# Mutating an antibody Fv against a molybdenum cofactor biosynthesis protein

The site addressed here poses a mixed chemical problem: a loop offers an acid, a proline ring and exposed backbone, while the adjacent helix intersperses charged and nonpolar side chains. A binder has to accommodate both. The target is the molybdenum cofactor biosynthesis protein small subunit from Neisseriales. All structures and changes in binding are computed, and none has been confirmed by measurement.

Target sequence: MISILYFGVLKQRLQTEHETIEWPGGNGNDLLKLLRARGEEWNDALAEDKIFRIVINKQISPWSAEIPDGAEVGLLPPVTGG

Starting Fv: VH: QVQLQESGPGLVKPSETLSLTCTVSGGSSSISSFYWGWIRQPPGKGLEWIGSIYDARRTYYNPSLKSRVTISVDTSKNQFSLKMNSMTAADTAVYYCARIFRFYTSKSSSFPGTAIAYWGQGTLVTVSS VL: QSALTQPPSVSGAPGQRVAISCTGSSANIGKYGLAHWYQQLPRTAPKLLIYGAFIRPSGVPDRFSGSQSGTSASLVITGLQPEDEADYFCQSYAGSDKIPVFGTGTKVTVL

Modelled complex:
Amino acid sequence: MISILYFGVLKQRLQTEHETIEWPGGNGNDLLKLLRARGEEWNDALAEDKIFRIVINKQISPWSAEIPDGAEVGLLPPVTGG
Amino acid sequence: QVQLQESGPGLVKPSETLSLTCTVSGGSSSISSFYWGWIRQPPGKGLEWIGSIYDARRTYYNPSLKSRVTISVDTSKNQFSLKMNSMTAADTAVYYCARIFRFYTSKSSSFPGTAIAYWGQGTLVTVSS
Amino acid sequence: QSALTQPPSVSGAPGQRVAISCTGSSANIGKYGLAHWYQQLPRTAPKLLIYGAFIRPSGVPDRFSGSQSGTSASLVITGLQPEDEADYFCQSYAGSDKIPVFGTGTKVTVL
Repeated sequence: MISILYFGVLKQRLQTEHETIEWPGGNGNDLLKLLRARGEEWNDALAEDKIFRIVINKQISPWSAEIPDGAEVGLLPPVTGG
Repeated sequence: QVQLQESGPGLVKPSETLSLTCTVSGGSSSISSFYWGWIRQPPGKGLEWIGSIYDARRTYYNPSLKSRVTISVDTSKNQFSLKMNSMTAADTAVYYCARIFRFYTSKSSSFPGTAIAYWGQGTLVTVSS
Repeated sequence: QSALTQPPSVSGAPGQRVAISCTGSSANIGKYGLAHWYQQLPRTAPKLLIYGAFIRPSGVPDRFSGSQSGTSASLVITGLQPEDEADYFCQSYAGSDKIPVFGTGTKVTVL
């Protein structure tokens, strides 16, 4: 199990602030691909140009970082209008 | 680590009802927080999903079996069960209980979330003629 | 609900590469229908090997990899080992109710 926090416009676009999912293992890129596969709304909201950083257990991490079981994962959109 | 153990009779007469129980042990999870399922495999053949249950309440059944299958949960014993009526020789198979990935965030989720994370050891059920 | 089509068997010598196809339709496999793979060693229960088309669970060796293109998925085993001799099943969905559908199974033989 991991918990996922959606920040900024992602929370609004996905109508979800927080969720917990089964996680048998993988890295940040794997998680993005899995979430994008949920459907067109998820694929569009999490497109490469609409996602900026992953935060794993409160640490900004590379997308290639392993997400351990029990992790808290934050997904940050880019700053818009900035 | 979660462990799943099937129990029930290995021999069932034609037209009778199969009743199997899966006991869930280990891990940190409540039975009511996950998807649980039953899958079967006729000897030497492939896998067939029978049905699943979510949050100890919502059931989903293979349409080809729906009329004769019931899946239920006993949260006090941390068990879930399969009942299949009107057994025939074609129902001879190894029956597996399983924990299914919970990828769904809403009804009709597009998340491909029915992967089977954990399988029981399986129990052979033979329907004698 | 159609089964996903797999070759009945593939074989290879130790150290070789084998590939297993899993062919479905747009109702089964696609951008929003990711296949999963299970390994079933002789006389044992299946074990999750690849999920989400390409993700290895913790503990699965990196010689196993998955991919998906169009309406087909593929499992590749590189550096084939004797212990890889098993049946391999893909799994996806059918219909609007997302009914789980398994592939027909592929026996991998190590020569």

Numbering is sequential along each chain. Binder residues are labelled VH or VL, and unlabelled residues belong to the target. Each mutant is made from, and compared with, the working design, the best so far.

## 1. VL Y32H

VL Tyr32, in CDR-L1, packs against Ala37, Gly39, Glu40 and Asn43. With histidine there, predicted binding gets worse. The new ring holds no steady contact, and VH Phe103 loses its backbone hydrogen bond to Arg38, although VL Leu48 gains Pro24. Histidine is probably too small and polar to cover this patch.

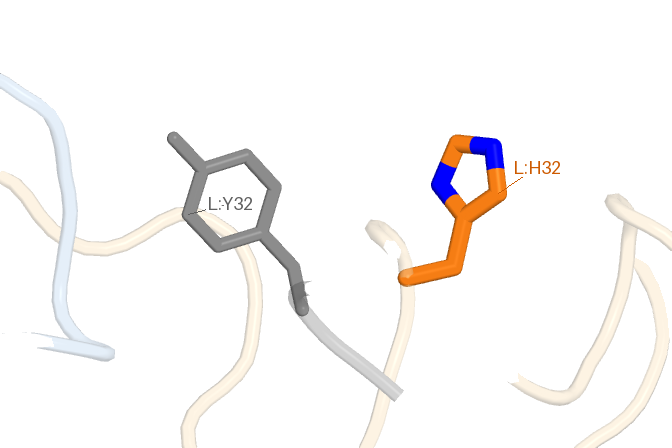
VL Y32H, with the old binder overlaid on the new pose, old side chain gray and new orange; target residues, blue elsewhere, are too distant to be drawn. Throughout, dashed lines are the polar contacts of just the one model drawn; a bond that most other predictions lack is treated as absent in the text.

## 2. VH R99K + S110T

In CDR-H3, VH Arg99 forms a salt bridge with Glu22, and VH Ser110 grazes Arg38. The pair decreases predicted affinity. The threonine still grazes Arg38, but the lysine loses the bridge, suggesting that arginine's reach and forked head matter beyond its charge.

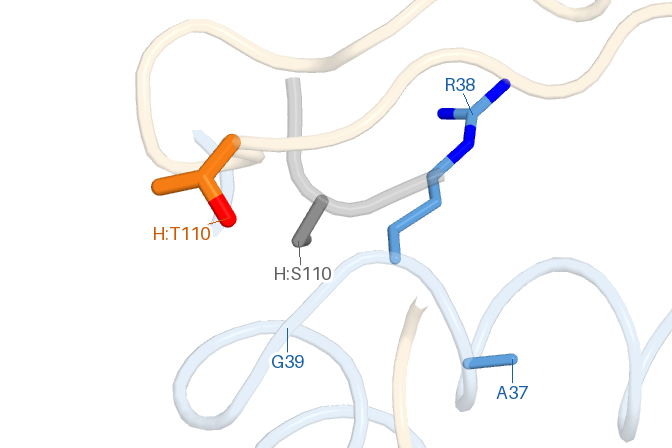
VH S110T near Ala37, Arg38 and Gly39.

## 3. VH F101W + A117H

VH Phe101 rests on Glu22 and Pro24, while VH Ala117, also in CDR-H3, has no steady contact. This mutant is predicted to bind better and becomes the working design. The tryptophan adds Leu34 and a hydrogen bond to the Glu22 backbone; the histidine hydrogen-bonds to Glu22 and packs on Pro24. VH Phe103 also gains Ile21, Leu35 and Arg38. Either new ring could help by covering more of the loop.

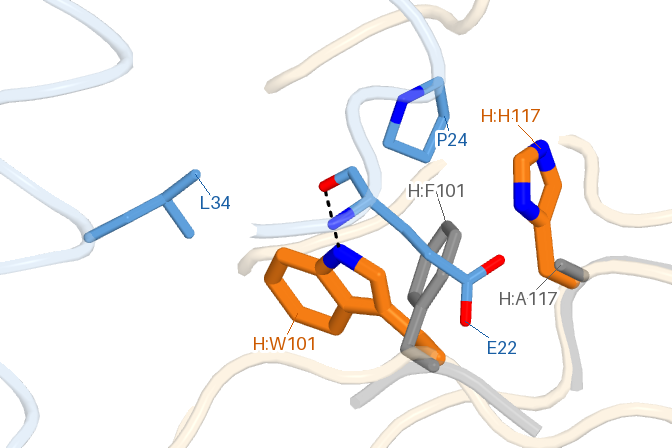
VH F101W + A117H with Glu22, Pro24 and Leu34.

## 4. VH Y35V + W101F + VL F54D

VH Trp101 touches Glu22, Pro24 and Leu34; neither VH Tyr35 (CDR-H1) nor VL Phe54 (CDR-L2) has a steady contact at this stage. The combination improves computed binding, and all three mutations are carried forward. VL Asp54 bridges to Lys33, plausibly outweighing repulsion from nearby Asp30. The restored phenylalanine keeps Glu22 and Pro24, the valine makes no steady contact, and VH Tyr104 gains Arg38. No mutation is isolated, but the tryptophan appears dispensable.

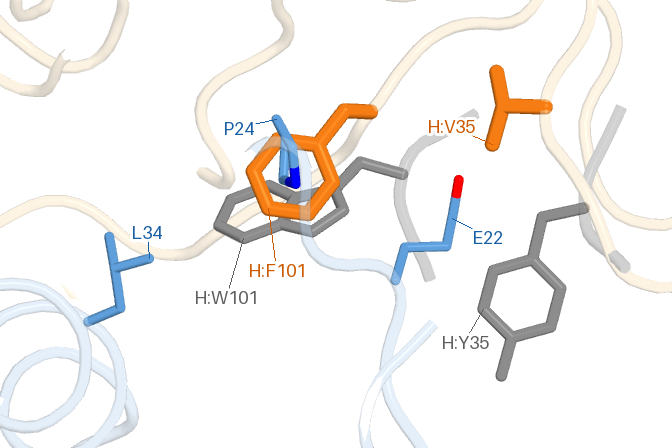
VH W101F + Y35V with Glu22, Pro24 and Leu34.

## 5. VH Y104I

VH Tyr104, in CDR-H3, lies against Ala37 and Arg38. Isoleucine seems, in the model, to leave complex formation unaffected, and is not adopted. It holds neither contact, while VH Arg99 gains packing on Glu22. The tyrosine's contacts apparently contribute little.

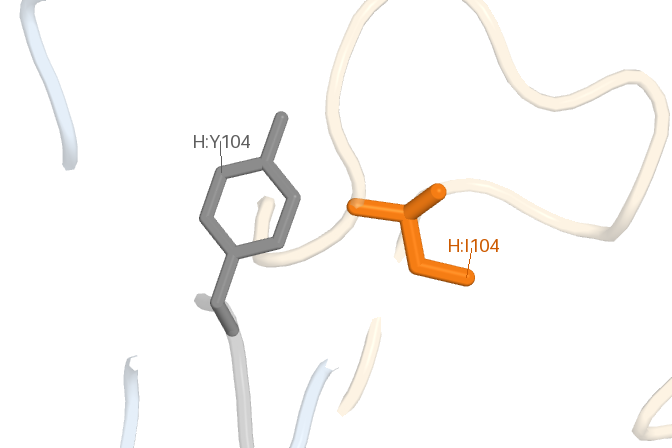
VH Y104I, old binder overlaid on the new pose, with no target residue close enough to draw.

## 6. VL S58Q

VL Ser58, in CDR-L2, shares a backbone-to-backbone hydrogen bond with Pro24. Predicted binding remains comparable, and serine stays. Glutamine keeps the bond, as expected of an interaction that needs no side chain.

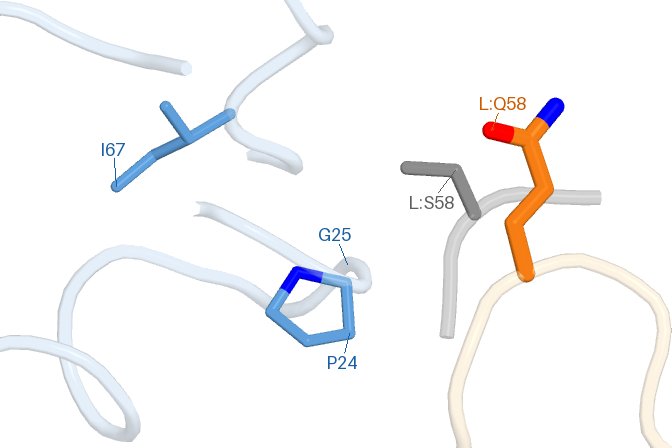
VL S58Q near Pro24, Gly25 and Ile67.

## 7. VH R99G + Y104N

VH Arg99 pairs with Glu22, and VH Tyr104 covers Ala37 and Arg38. Here, predicted binding gets far worse, and no reliable complex emerges. Since position 104 tolerated isoleucine, the likelier cause is glycine, which cannot form the salt bridge and may loosen CDR-H3.

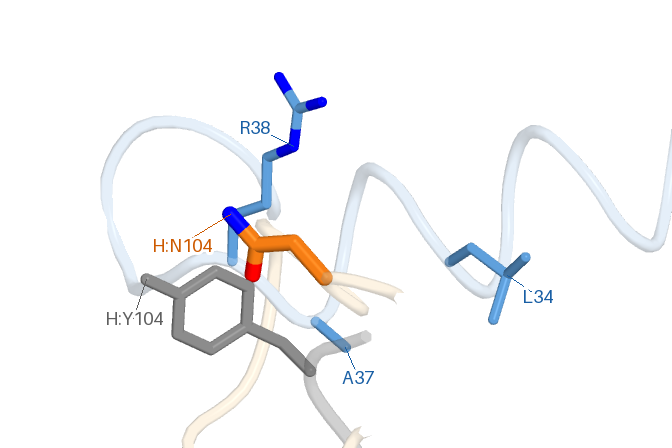
VH Y104N, overlaid on the earlier pose, with Leu34, Ala37 and Arg38.

## 8. VH F111Q + H117A

VH His117 packs on Pro24, whereas VH Phe111, in CDR-H3, has no steady target contact. These mutations sharply decrease predicted affinity. Neither new residue engages the target. Losing the ring against proline probably hurts, and the phenylalanine may have supported the loop's shape.

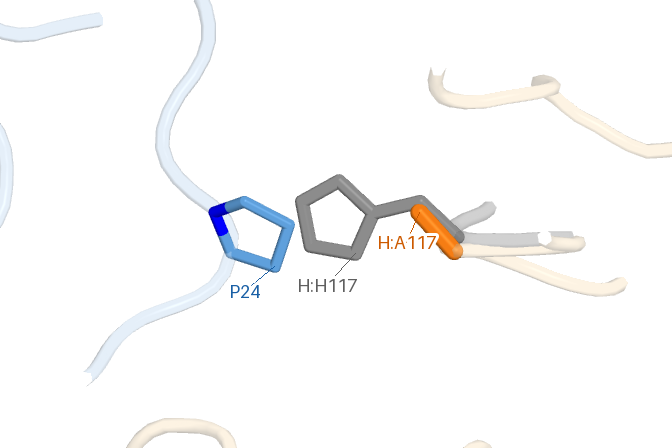
VH H117A beside Pro24.

## 9. VH T105L + H117A

VH Thr105 brushes Ala37, and VH His117 sits on Pro24. By prediction, this mutant binds worse. The leucine only skims Arg38, the alanine only skims Glu22, and VH Tyr104 loses Arg38. Two losses sharing H117A point to the histidine, without isolating it.

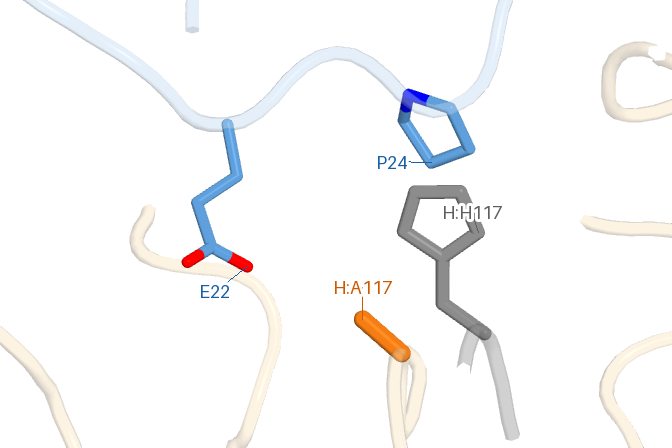
VH H117A with Glu22 and Pro24.

## 10. VH S109T

VH Ser109, in CDR-H3, grazes Arg38. Threonine does essentially nothing to computed binding and is not kept. The faint contact disappears, consistent with a peripheral position.

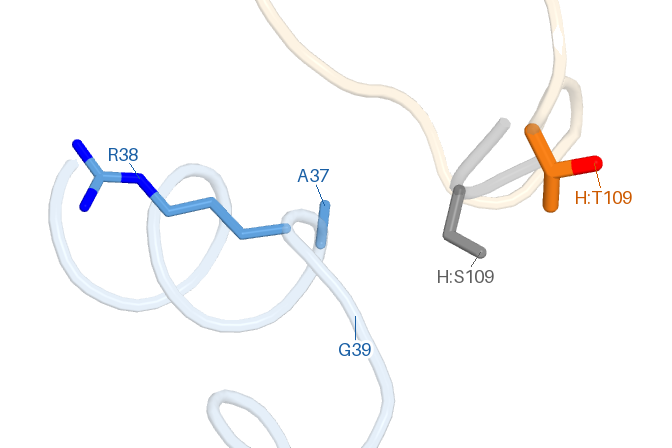
VH S109T near Ala37, Arg38 and Gly39.

## 11. VH A56R + Y104I + VL A35V

Of these residues, only VH Tyr104 steadily touches the target, at Ala37 and Arg38; VH Ala56 lies in CDR-H2 and VL Ala35 in CDR-L1. The mutant is predicted to disfavor complex formation. The isoleucine skims Arg38, the other two remain out of contact, and VL Ile55 loses Lys33. Because Y104I alone was neutral, added bulk at either alanine may act indirectly.

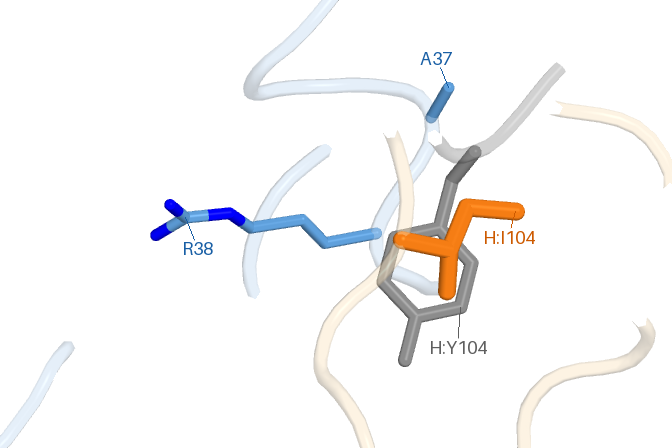
VH Y104I with Ala37 and Arg38.

## 12. VL L34W

VL Leu34, in CDR-L1, touched Ala37 at the start but now has no steady contact. Predicted binding improves with tryptophan, which enters the working design. The indole packs on the target's Lys33, Leu34 and Ala37, although VL Ile55 loses Lys33. Its broad face probably reaches nonpolar helix surface that leucine leaves uncovered.

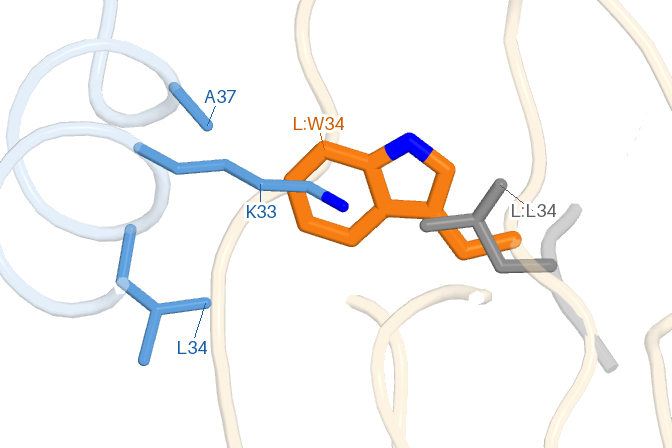
VL L34W with target Lys33, Leu34 and Ala37.

## 13. VH Y104V + VL Y51F

VH Tyr104 packs on Ala37 and Arg38. The framework residue VL Tyr51 packs on Pro24 and hydrogen-bonds to the Gly25 backbone. Predicted binding stays where it was, so both tyrosines remain. Phenylalanine keeps Pro24 but loses the bond, valine only brushes the helix, and VH Ser106 gains a backbone hydrogen bond with Ala37. The hydroxyl seems expendable, unless that new bond compensates.

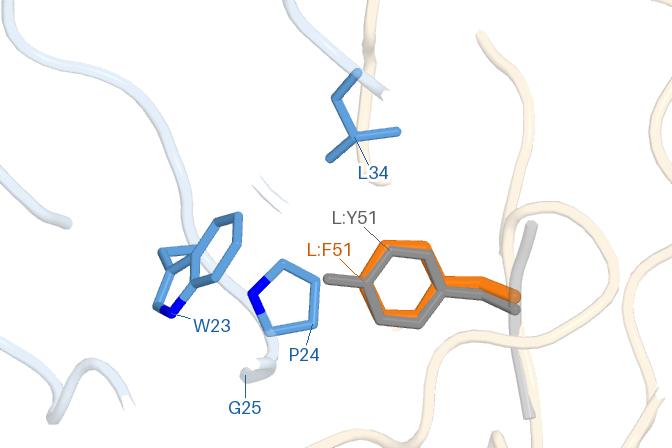
VL Y51F with Trp23, Pro24, Gly25 and Leu34 of the target.

## 14. VH Y104L + VL W34L

VH Tyr104 contacts Ala37 and Arg38, and VL Trp34 spans the target's Lys33, Leu34 and Ala37. The two leucines decrease predicted affinity. VH Leu104 keeps only Arg38 and VL Leu34 only Ala37. Renewed contacts from VH Phe103 and VL Tyr32 do not make up the difference. This agrees with mutant 12, implicating the lost indole.

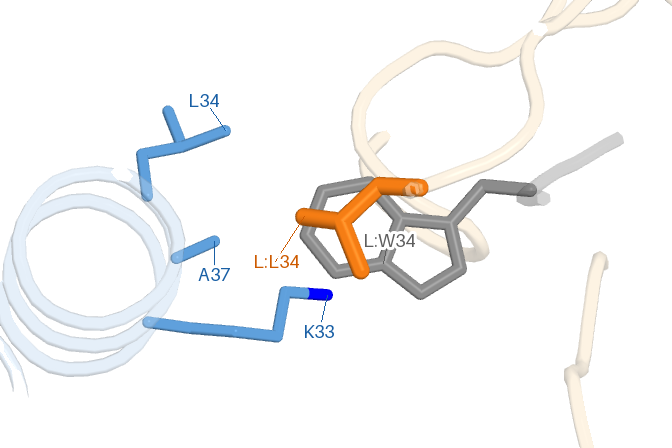
VL W34L with target Lys33, Leu34 and Ala37.

## 15. VH R102K + S108A + VL Y51I

In CDR-H3, VH Arg102 grazes Glu22 and VH Ser108 has no steady contact; VL Tyr51 engages Pro24 and Gly25. This mutant is expected to bind far worse, and its placement on the target is uncertain. Removing the flat ring from Pro24 is a plausible cause, though the VH mutations may contribute.

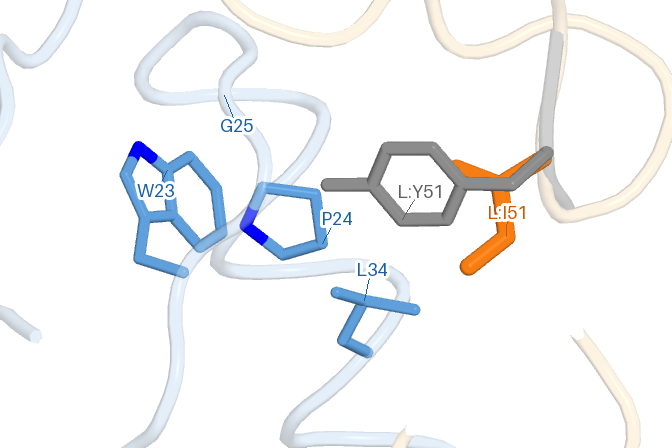
VL Y51I, overlaid on the earlier pose, with target Trp23, Pro24, Gly25 and Leu34.

## 16. VH Y104A + T105S + S106K

VH Tyr104 packs on Ala37 and Arg38, while VH Thr105 and VH Ser106 only brush that helix end. The mutations do essentially nothing to predicted binding and are not retained. Alanine and serine skim Arg38, and lysine finds no steady partner. This stretch of CDR-H3 appears permissive.

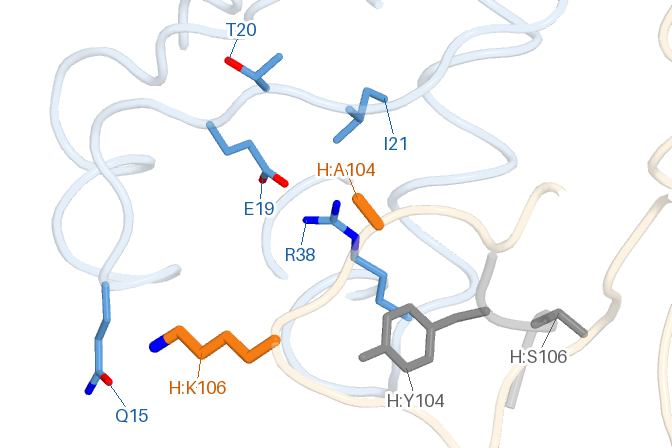
VH Y104A + S106K, old binder overlaid on the new pose, with Gln15, Glu19, Thr20, Ile21 and Arg38.

## 17. VH H117W + VL Y51L

VH His117 and VL Tyr51 both pack on Pro24, the tyrosine also bonding to Gly25. The model strongly disfavors complex formation for this pair and yields no dependable arrangement. Tryptophan may crowd the proline, or leucine may fail to replace an aromatic face, echoing mutant 15.

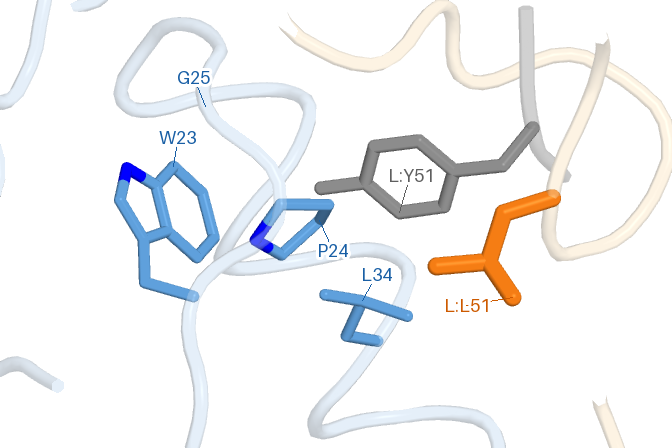
VL Y51L with target Trp23, Pro24, Gly25 and Leu34.

## 18. VH F101H + VL I55N

VH Phe101 covers Glu22 and Pro24, and VL Ile55, in CDR-L2, packs on the target's Asp30 and Leu34. Predicted binding deteriorates severely, with no well-defined complex. Both mutations put polar groups into nonpolar packing positions, probably making burial costly, but their effects cannot be separated.

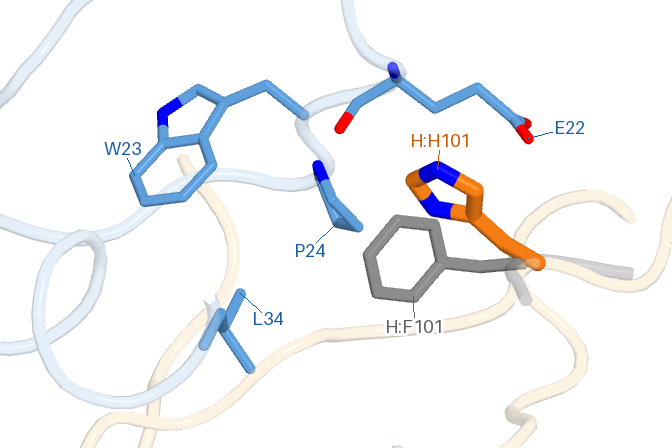
VH F101H, overlaid on the earlier pose, with target Glu22, Trp23, Pro24 and Leu34.

## The final design

Mutant 12 is the best overall, carrying VH Y35V + A117H + VL L34W + F54D. It is predicted to bind far better than the starting Fv, with a confidently modelled interface.

Final Fv: VH: QVQLQESGPGLVKPSETLSLTCTVSGGSSSISSFVWGWIRQPPGKGLEWIGSIYDARRTYYNPSLKSRVTISVDTSKNQFSLKMNSMTAADTAVYYCARIFRFYTSKSSSFPGTAIHYWGQGTLVTVSS VL: QSALTQPPSVSGAPGQRVAISCTGSSANIGKYGWAHWYQQLPRTAPKLLIYGADIRPSGVPDRFSGSQSGTSASLVITGLQPEDEADYFCQSYAGSDKIPVFGTGTKVTVL

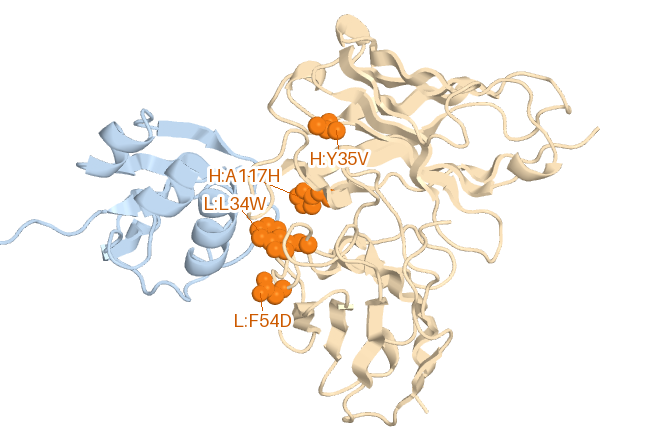
The final complex, target pale blue and binder pale orange, with side chains that differ from the start as orange spheres.

## What this target wants

At the loop, the predictions favor rings around Pro24: VH Phe101, VH His117 and tyrosine or phenylalanine at VL 51. They also favor VH Arg99 paired with Glu22, while VL 58 contributes through its backbone. At the helix, they favor a broad aromatic at VL 34, the best-isolated gain, and nonpolar packing on the target's Leu34 from VL Ile55 and VH Phe103. VL Asp54 opposite Lys33 fits, though it was never tested alone. VH 104–106 and 109 tolerate several substitutions.

The predictions argue against histidine at VL 32 and, on evidence from combined mutations, against replacing VH Arg99 or VH His117, aliphatic residues at VL 51, and polar residues at VH 101 or VL 55.